Reading a nanobody interface with a DUF3253 protein

A phenylalanine on one of the target's helices lay at the heart of the binding site, surrounded by side chains from the nanobody's framework and all three of its binding loops, CDR1 to CDR3. The target was a DUF3253 domain-containing protein from Pleosporales, and the nanobody was a VHH of 118 residues. Every structure and every effect on binding described here came from computation, not experiment.

Target sequence: MILDHDQEEILRKHLKALLGRRPYPKTICPSEVARALDQEELDKLECYDWRDCMENVRNLCWEMRAFGVVEVLQKGEVVKAKSIDEIIGPIRVRYHPDHRRQEMM

Starting nanobody sequence: EVQLVESGGGLVQPGGSLTLSCAASGFTVSSYPMAWYRQAPGKKRELVAGILLSGATLYMDSVKGRFTISRDNAKNSVYLQMNSLRAEDTAVYYCAALRLKGGLTMYWGQGTLVTVSS

Predicted complex (target, then binder):
Amino acid sequence: MILDHDQEEILRKHLKALLGRRPYPKTICPSEVARALDQEELDKLECYDWRDCMENVRNLCWEMRAFGVVEVLQKGEVVKAKSIDEIIGPIRVRYHPDHRRQEMM
Amino acid sequence: EVQLVESGGGLVQPGGSLTLSCAASGFTVSSYPMAWYRQAPGKKRELVAGILLSGATLYMDSVKGRFTISRDNAKNSVYLQMNSLRAEDTAVYYCAALRLKGGLTMYWGQGTLVTVSS
């Protein structure tokens, strides 16, 4: 599902807040973003519960990685050249070292 | 063949304005996340502004409120409106398209120079 502007801003708001509170080199799990959604936000995202938003959260993280805003990690190592389609299993996310400050709207 | 061509750079005084344009060919600008990056002498290339697939925008903190990224699908172009320019905005500005399918690939333009000086 492609999110509209308002829906994506809900997710980015939570992502920004979580990343901003997590000092480098520590990471967050995408599920922390999804679990932060309240019921009104879940309804706007057309999610029954936070698990239903997980694909959208992961896709946002990968888009933000493409811009160079975040790094995505697996098993403690930064993912270099793989597409989202080739990534199996849990990921972790943190601000890219060049963008550790909160630079997102 | 994917091609991005920037234009609109130049010399401007502090407090002035410029509009950068990025004409795309070989793909549709609405199908990719698009961005403006800049590189000042001796510094790493840095993200200035982005427009996501959703149409949502993001900006580096130092340009928020001064710069606006936009996309014109009819002209297959991306713009960066730069207002209240400062000396620290002096850089070569690059348009980029972010291909996410099949791994991350960055398509870059040749760059356009913006100089902010008295």
């Amino acid at each position: 599902m492609i999110l509209d502007h308002d829906q994506e801003e809900i997710l980015r708001k939570h992502l920004k807040a979580l990343l901003g509170r997590r000092p480098y080199p520590k990471t967050i799990c995408p599920s922390e973003v999804a679990r932060a959604l309240d019921q009104e936000e879940l309804d706007k995202l057309e999610c029954y519960d936070w698990r239903d938003c997980m694909e959208n959260v992961r896709n946002l993280c990968w888009e933000m990685r493409a811009f160079g805003v975040v790094e995505v990690l697996q098993k403690g190592e930064v993912v270099k050249a793989k597409s989202i389609d080739e990534i199996i299993g849990p990921i972790r996310v943190r601000y890219h070292p060049d963008h550790r400050r909160q630079e997102m709207m | 063949e994917v091609q991005l061509v920037e234009s609109g750079g130049g010399l401007v005084q502090p407090g002035g304005s410029l509009t950068l344009s990025c004409a795309a060919s070989g793909f549709t600008v609405s199908s990719y996340p698009m961005a403006w990056y800049r590189q000042a002498p001796g510094k790493k290339r840095e993200l200035v502004a982005g427009i996501l697939l959703s149409g949502a925008t993001l900006y580096m903190d130092s340009v928020k409120g001064r710069f606006t990224i936009s996309r014109d699908n009819a002209k297959n172009s991306v713009y960066l409106q730069m207002n209240s320019l400062r000396a620290e905005d002096t850089a070569v500005y690059y348009c980029a398209a972010l291909r996410l399918k099949g791994g991350l690939t960055m398509y870059w333009g040749q760059g356009t120079l913006v100089t902010v000086s008295s």

Numbered sequentially along each chain, without an antibody scheme, that phenylalanine was target Phe67. Binder Pro33, Ala35, Leu47, Leu52, Leu58 and Leu98 rested against it, and binder Tyr37 hydrogen-bonded to its backbone. Target Glu8 and Glu63 gave the site an acidic side. Each design was made from, and compared with, the parent sequence, meaning the best one up to that point.

With Met106Arg engineered into the nanobody, the target was predicted to find it a looser partner. This CDR3 methionine had no stable contact with the target, and the arginine variant could not be placed reliably, so the contacts did not explain the loss. The starting sequence remained the parent.

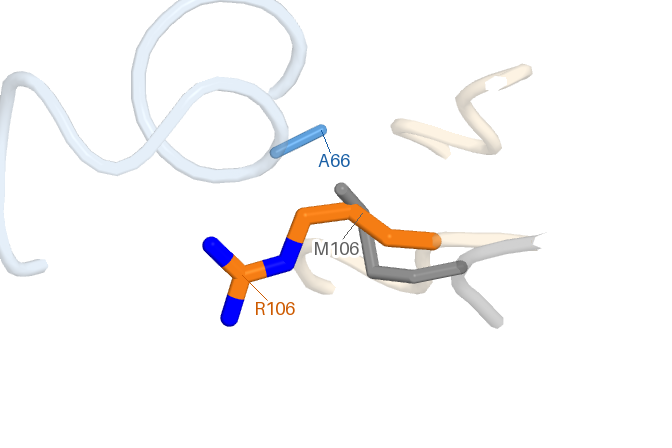
Met106Arg, laid onto the parent's pose near target Ala66, with the old side chain gray, the new one orange and the target blue. Throughout, dashed lines are the polar contacts of just the one model drawn; the text goes by what most predictions agree on, which may be fewer bonds.

In the presence of Leu52Phe, modelled binding appeared greatly enhanced. The CDR2 leucine had touched target Glu8, Glu63 and Phe67. Phenylalanine kept those contacts and also reached target Arg12, Leu60 and Met64, suggesting that its broad, flat ring filled a pocket between helices that leucine had left partly empty. Nearby, binder Ser54 gained contact with target Asp4, while binder Leu58 lost target Met64. Phe52 was carried forward.

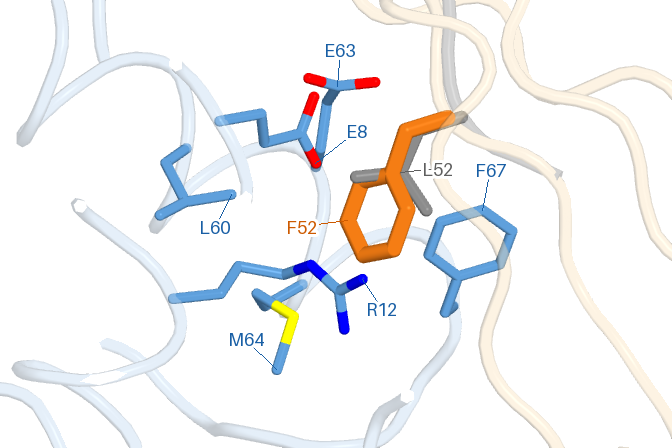
Leu52Phe among target Glu8, Arg12, Leu60, Glu63, Met64 and Phe67.

Phe52Glu and Gly55His together sharply weakened predicted affinity, leaving no dependable model of the complex. Glutamate would have replaced the ring's packing with a negative charge between target Glu8 and Glu63, a likely penalty. Binder Gly55, also in CDR2, had only grazed target His5, and the histidine's share of the loss could not be separated. Neither mutation was kept.

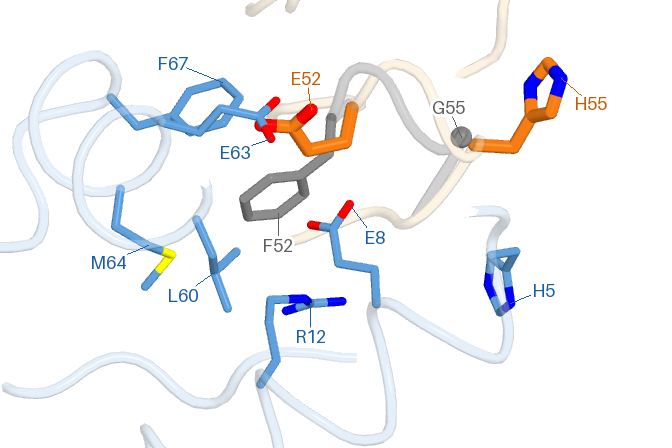
Phe52Glu and Gly55His, laid onto the parent's pose, with target residues including His5, Glu8, Glu63 and Phe67.

The next design paired Phe52Leu with Gly102Asp, and its computed hold on the target was much looser. Leucine gave up the contacts with target Arg12, Leu60 and Met64. In CDR3, where glycine had brushed target Ser83, Asp102 formed a main-chain hydrogen bond with target Lys82. Given the earlier comparison of leucine and phenylalanine alone, losing the ring probably dominated. The parent sequence stood.

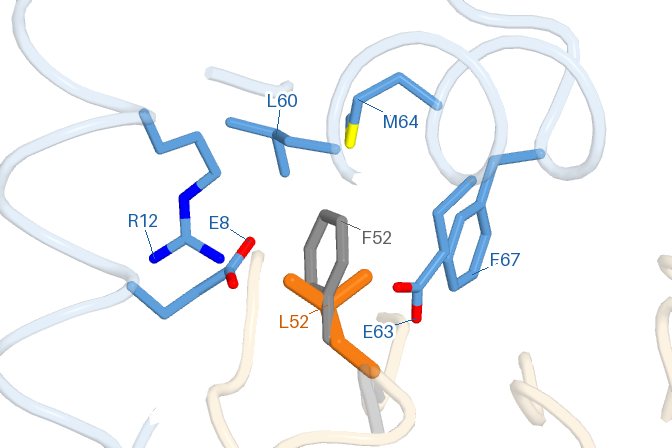
Phe52Leu with target Glu8, Arg12, Leu60, Glu63, Met64 and Phe67.

The model indicated that Pro33Val severely weakened the interface. Proline in CDR1 had sat against target Glu63 and Phe67, whereas the valine design had no convincing placement. Valine branches at its beta carbon, right beside the backbone, and that bulk may have fitted poorly here. Proline stayed.

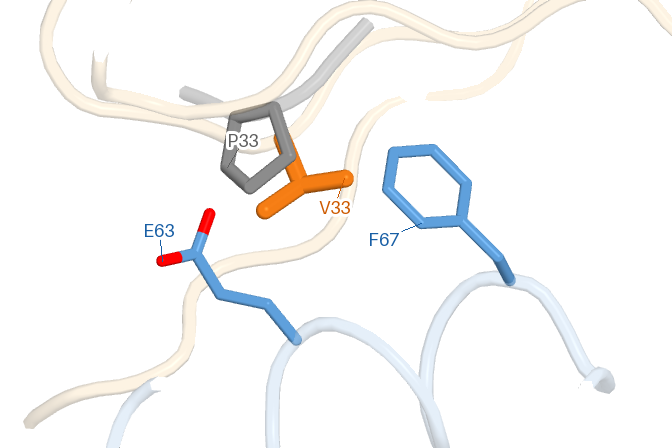
Pro33Val beside target Glu63 and Phe67.

Once Ala56Glu and Leu100Ile were introduced, the nanobody was expected to bind far more loosely. Ala56 in CDR2 had touched target His5, and Leu100 in CDR3 had touched target Glu63, but the new arrangement was too uncertain to read. A carboxylate near target Glu8 and Glu9 might have been repelled, or isoleucine might have disturbed CDR3. Both mutations were dropped.

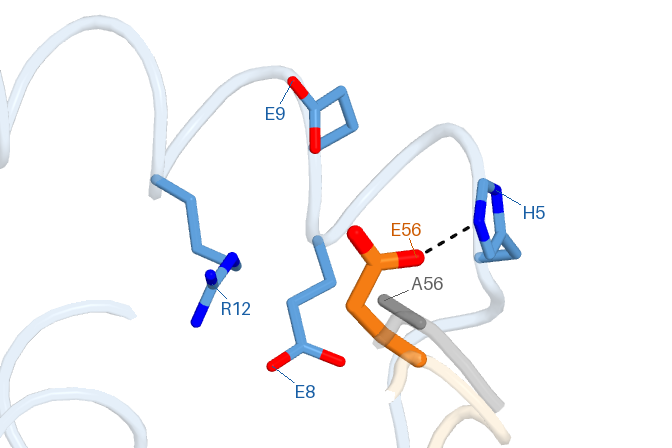
Ala56Glu near target His5, Glu8, Glu9 and Arg12.

Engineering in Gly50Phe made the nanobody a much looser partner in the prediction. This CDR2 glycine had lain just within reach of target Phe67, and the variant yielded no trustworthy complex. The missing side chain probably left room for the target's ring, so adding bulk could have blocked its approach. Glycine was retained.

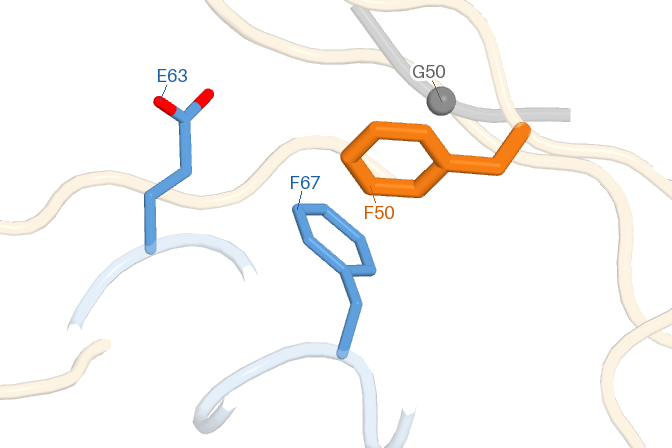
Gly50Phe beside target Glu63 and Phe67.

With Ser54Thr and Gly103Thr present, computed binding appeared essentially unaffected. In CDR2, threonine preserved serine's hydrogen bond to target Glu8 and its packing, and added target Leu3. In CDR3, Thr103 leaned on target Lys82, which glycine had only skimmed. Binder Leu53 and Tyr59 lost packing against target Glu63 and Met105, respectively, perhaps offsetting the gains. The parent sequence was unchanged.

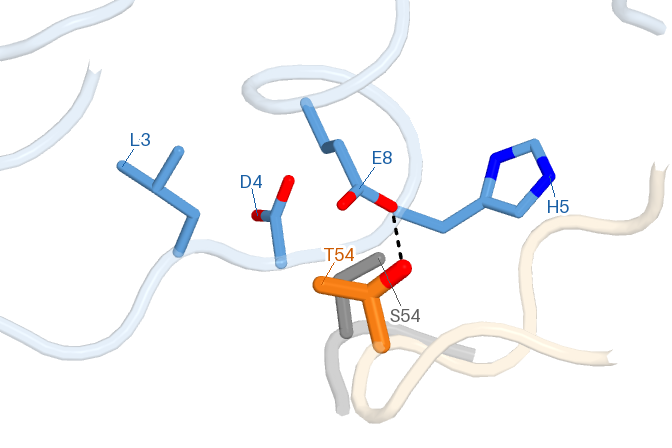
Ser54Thr with target Leu3, Asp4, His5 and Glu8.

Leu53Lys greatly reduced predicted affinity. The CDR2 backbone still hydrogen-bonded to target Glu63, but leucine's packing against that residue disappeared, and lysine formed no salt bridge in return. Even a glutamate has a nonpolar stalk, and covering it seemed more useful here than bringing an opposite charge nearby. Leucine stayed.

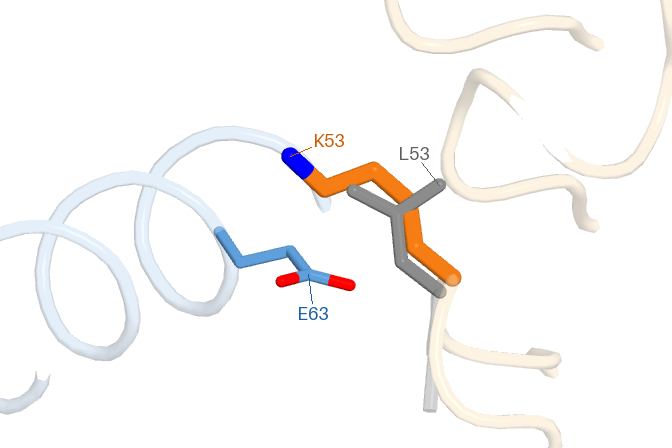
Leu53Lys next to target Glu63.

When the mutation was Phe52Trp, the modelled hold became far looser, and the design was set aside. Phenylalanine had fitted among target Arg12, Leu60, Met64 and their neighbors, but the tryptophan variant could not be positioned with confidence. A pocket of limited size would explain this, with leucine too small and tryptophan too large.

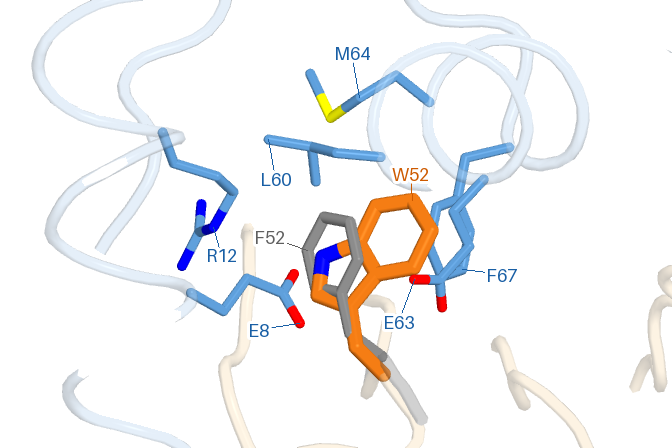
Phe52Trp, laid onto the parent's pose, among target Glu8, Arg12, Leu60, Glu63, Met64 and Phe67.

According to the model, Pro33Ile weakened the interface. Isoleucine touched target Glu63 and Phe67 as proline had, but binder Leu98 lost contact with target Phe67, and binder Tyr59 with target Met105. Like valine, isoleucine is beta-branched, which again suggested a problem of shape. It was not kept.

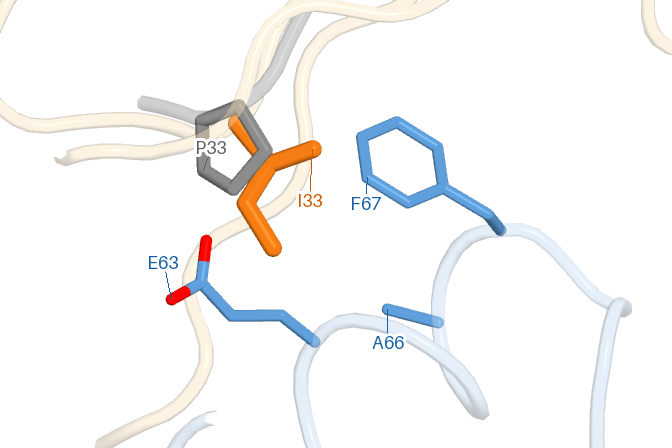
Pro33Ile with target Glu63, Ala66 and Phe67.

Once Pro33Leu was in place, the nanobody was predicted to bind more tightly. Leucine also met target Glu63 and Phe67. The design lost the same contacts as the isoleucine version, plus that of binder Lys64 with target Met105, so contacts alone did not explain the gain. Leucine branches one carbon farther from the backbone, which may have allowed a more comfortable fit. Leu33 joined the parent sequence.

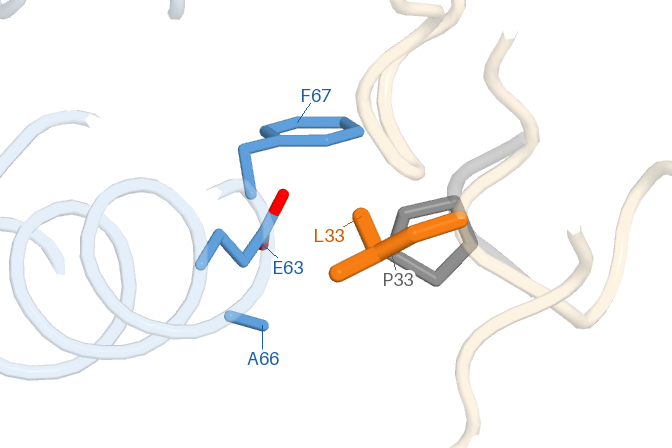
Pro33Leu with target Glu63, Ala66 and Phe67.

With Ile51Trp and Leu53Arg built into CDR2, the target was expected to find the nanobody a looser partner. Position 51 made only glancing contact with target Phe67 before and after. Arg53 formed a salt bridge to target Glu63, but gave up leucine's packing and backbone hydrogen bond. This echoed the lysine result, although the bulky tryptophan could also have contributed. Neither was carried forward.

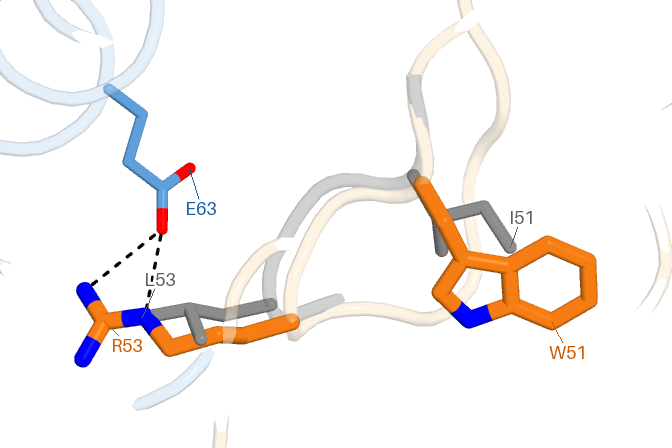
Leu53Arg and Ile51Trp with target Glu63.

In the presence of Thr57Gln and Met106Tyr, predicted binding appeared enhanced. Position 57 in CDR2 kept its backbone hydrogen bond to target Arg12. Tyr106 donated or accepted a hydrogen bond at the backbone of target Ala66, where methionine had made no lasting contact, and binder Leu98 regained target Phe67. Either mutation could have supplied the benefit, and both entered the parent sequence.

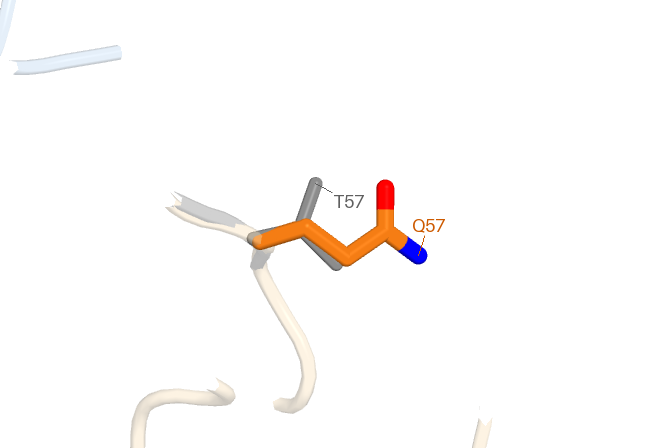
Thr57Gln, with no target residue close enough to be drawn.

Ala56Gly improved computed affinity. Alanine had rested on target His5, whereas glycine only brushed His5, Glu8 and Arg12, and binder Ser54 lost its hydrogen bond to target Glu8. The contacts therefore offered no explanation. Glycine may have eased crowding or allowed a more relaxed turn in CDR2. It was carried forward.

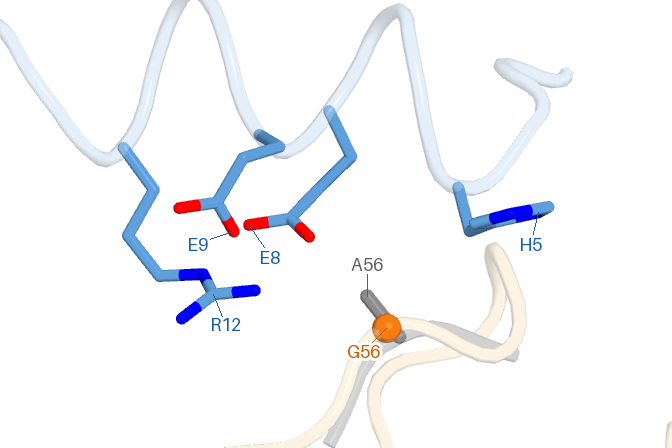
Ala56Gly near target His5, Glu8, Glu9 and Arg12.

The next mutation was Gly56Asp, and the predicted hold was much looser. In place of glycine's light contacts, aspartate packed and hydrogen-bonded with target His5 and formed a salt bridge with target Arg12, while binder Ser54 recovered its bond to target Glu8. However, the new carboxylate also sat close to that glutamate. Repulsion, crowding and the cost of stripping water from a charge plausibly outweighed the added bonds. Glycine stayed.

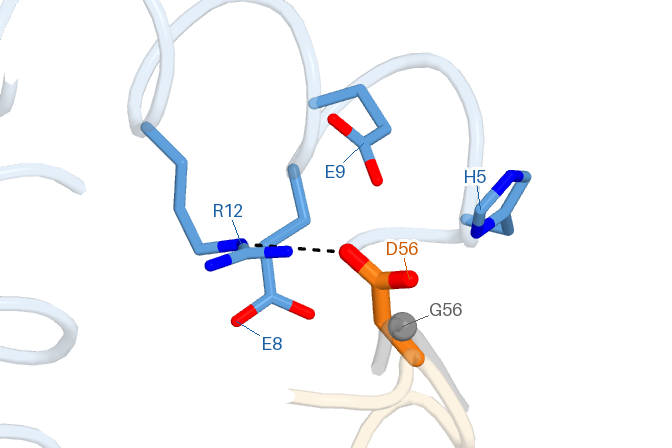
Gly56Asp near target His5, Glu8, Glu9 and Arg12.

The model suggested that Tyr106Asn left the interface about as strong as before. The hydrogen bond to target Ala66 vanished, and binder Leu104 lost its packing there and its backbone bond to target Lys82. Meanwhile, binder Leu100 gained packing against target Trp62 and Ile84, with a backbone bond to the latter. CDR3 seemed able to trade one set of contacts for another. The parent sequence kept tyrosine.

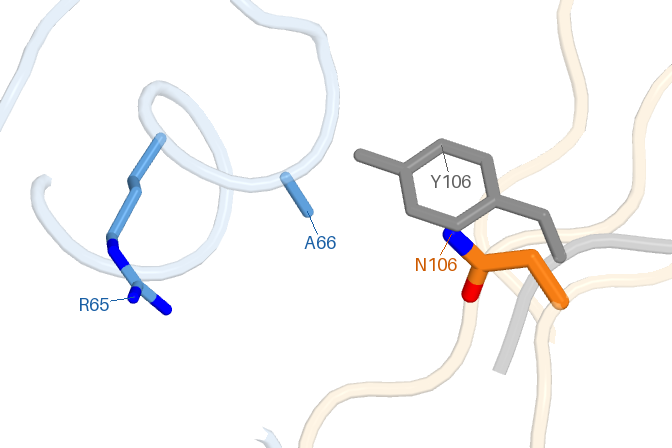
Tyr106Asn beside target Arg65 and Ala66.

Once Ser54Arg was introduced, the nanobody was computed to bind more loosely. Serine had nestled against target Asp4 and Glu8. Arginine instead touched target Leu3 and formed salt bridges with target Glu8 and Glu63. Those pairings may not have repaid the cost of immobilizing and dehydrating a long, charged side chain where a small one had sufficed. Serine was retained.

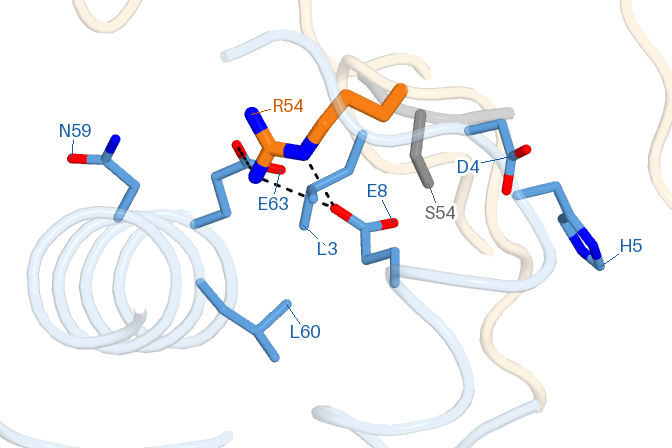
Ser54Arg with target residues including Leu3, Asp4, Glu8 and Glu63.

With Leu100Arg engineered in, the target was predicted to find the nanobody much the same partner. Arginine preserved leucine's packing against target Glu63, added a salt bridge to it and reached target Asn59, while binder Leu104 lost packing against target Lys82. This CDR3 position apparently tolerated a positive charge without profiting from it, and the parent sequence stood.

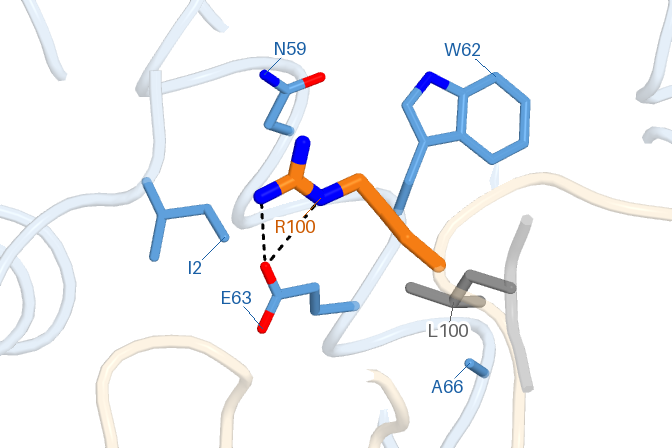
Leu100Arg with target residues including Asn59, Trp62 and Glu63.

The best design overall carried Pro33Leu, Leu52Phe, Ala56Gly, Thr57Gln and Met106Tyr. Its predicted binding ranked far above that of the starting nanobody, and its interface was modelled with confidence.

Final nanobody sequence: EVQLVESGGGLVQPGGSLTLSCAASGFTVSSYLMAWYRQAPGKKRELVAGIFLSGGQLYMDSVKGRFTISRDNAKNSVYLQMNSLRAEDTAVYYCAALRLKGGLTYYWGQGTLVTVSS

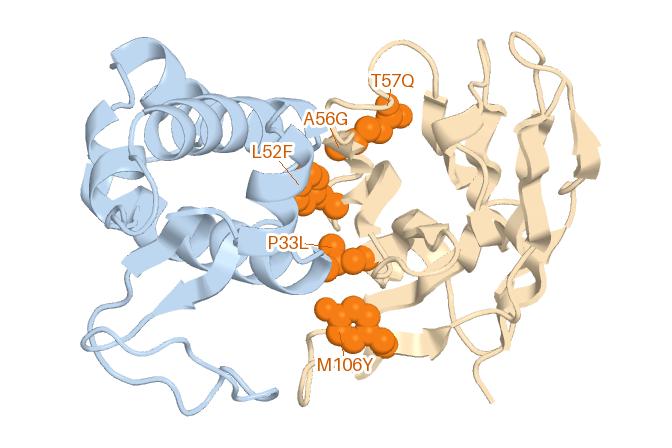
The whole final complex, with the target pale blue, the binder pale orange and the side chains that differ from the start as orange spheres.

The predictions favored a binder that enclosed target Phe67 with well-fitted nonpolar side chains, supplied by Leu33, Ala35, Leu47, Phe52, Leu58 and Leu98. The clearest preference was for phenylalanine at binder position 52, over leucine, tryptophan and probably glutamate. Position 33 did best with leucine and poorly with beta-branched residues, while position 53 favored leucine against target Glu63. Glycine was preferred at binder positions 50 and 56, and a small hydroxyl-bearing residue at 54.

Around that core, binder Tyr37, Gln57, Leu104 and Tyr106 made hydrogen bonds involving backbone atoms, and framework Lys44 paired with target Asp98. CDR3 allowed some latitude, accepting arginine at 100 and asparagine at 106, though arginine at 106 fared worse. The predictions argued against bulk at position 50, acidic residues near target Glu8, and long basic side chains at 53 or 54. Despite the site's charged surface, no design that added a salt bridge at a mutated position improved computed binding, and close fit was the better guide.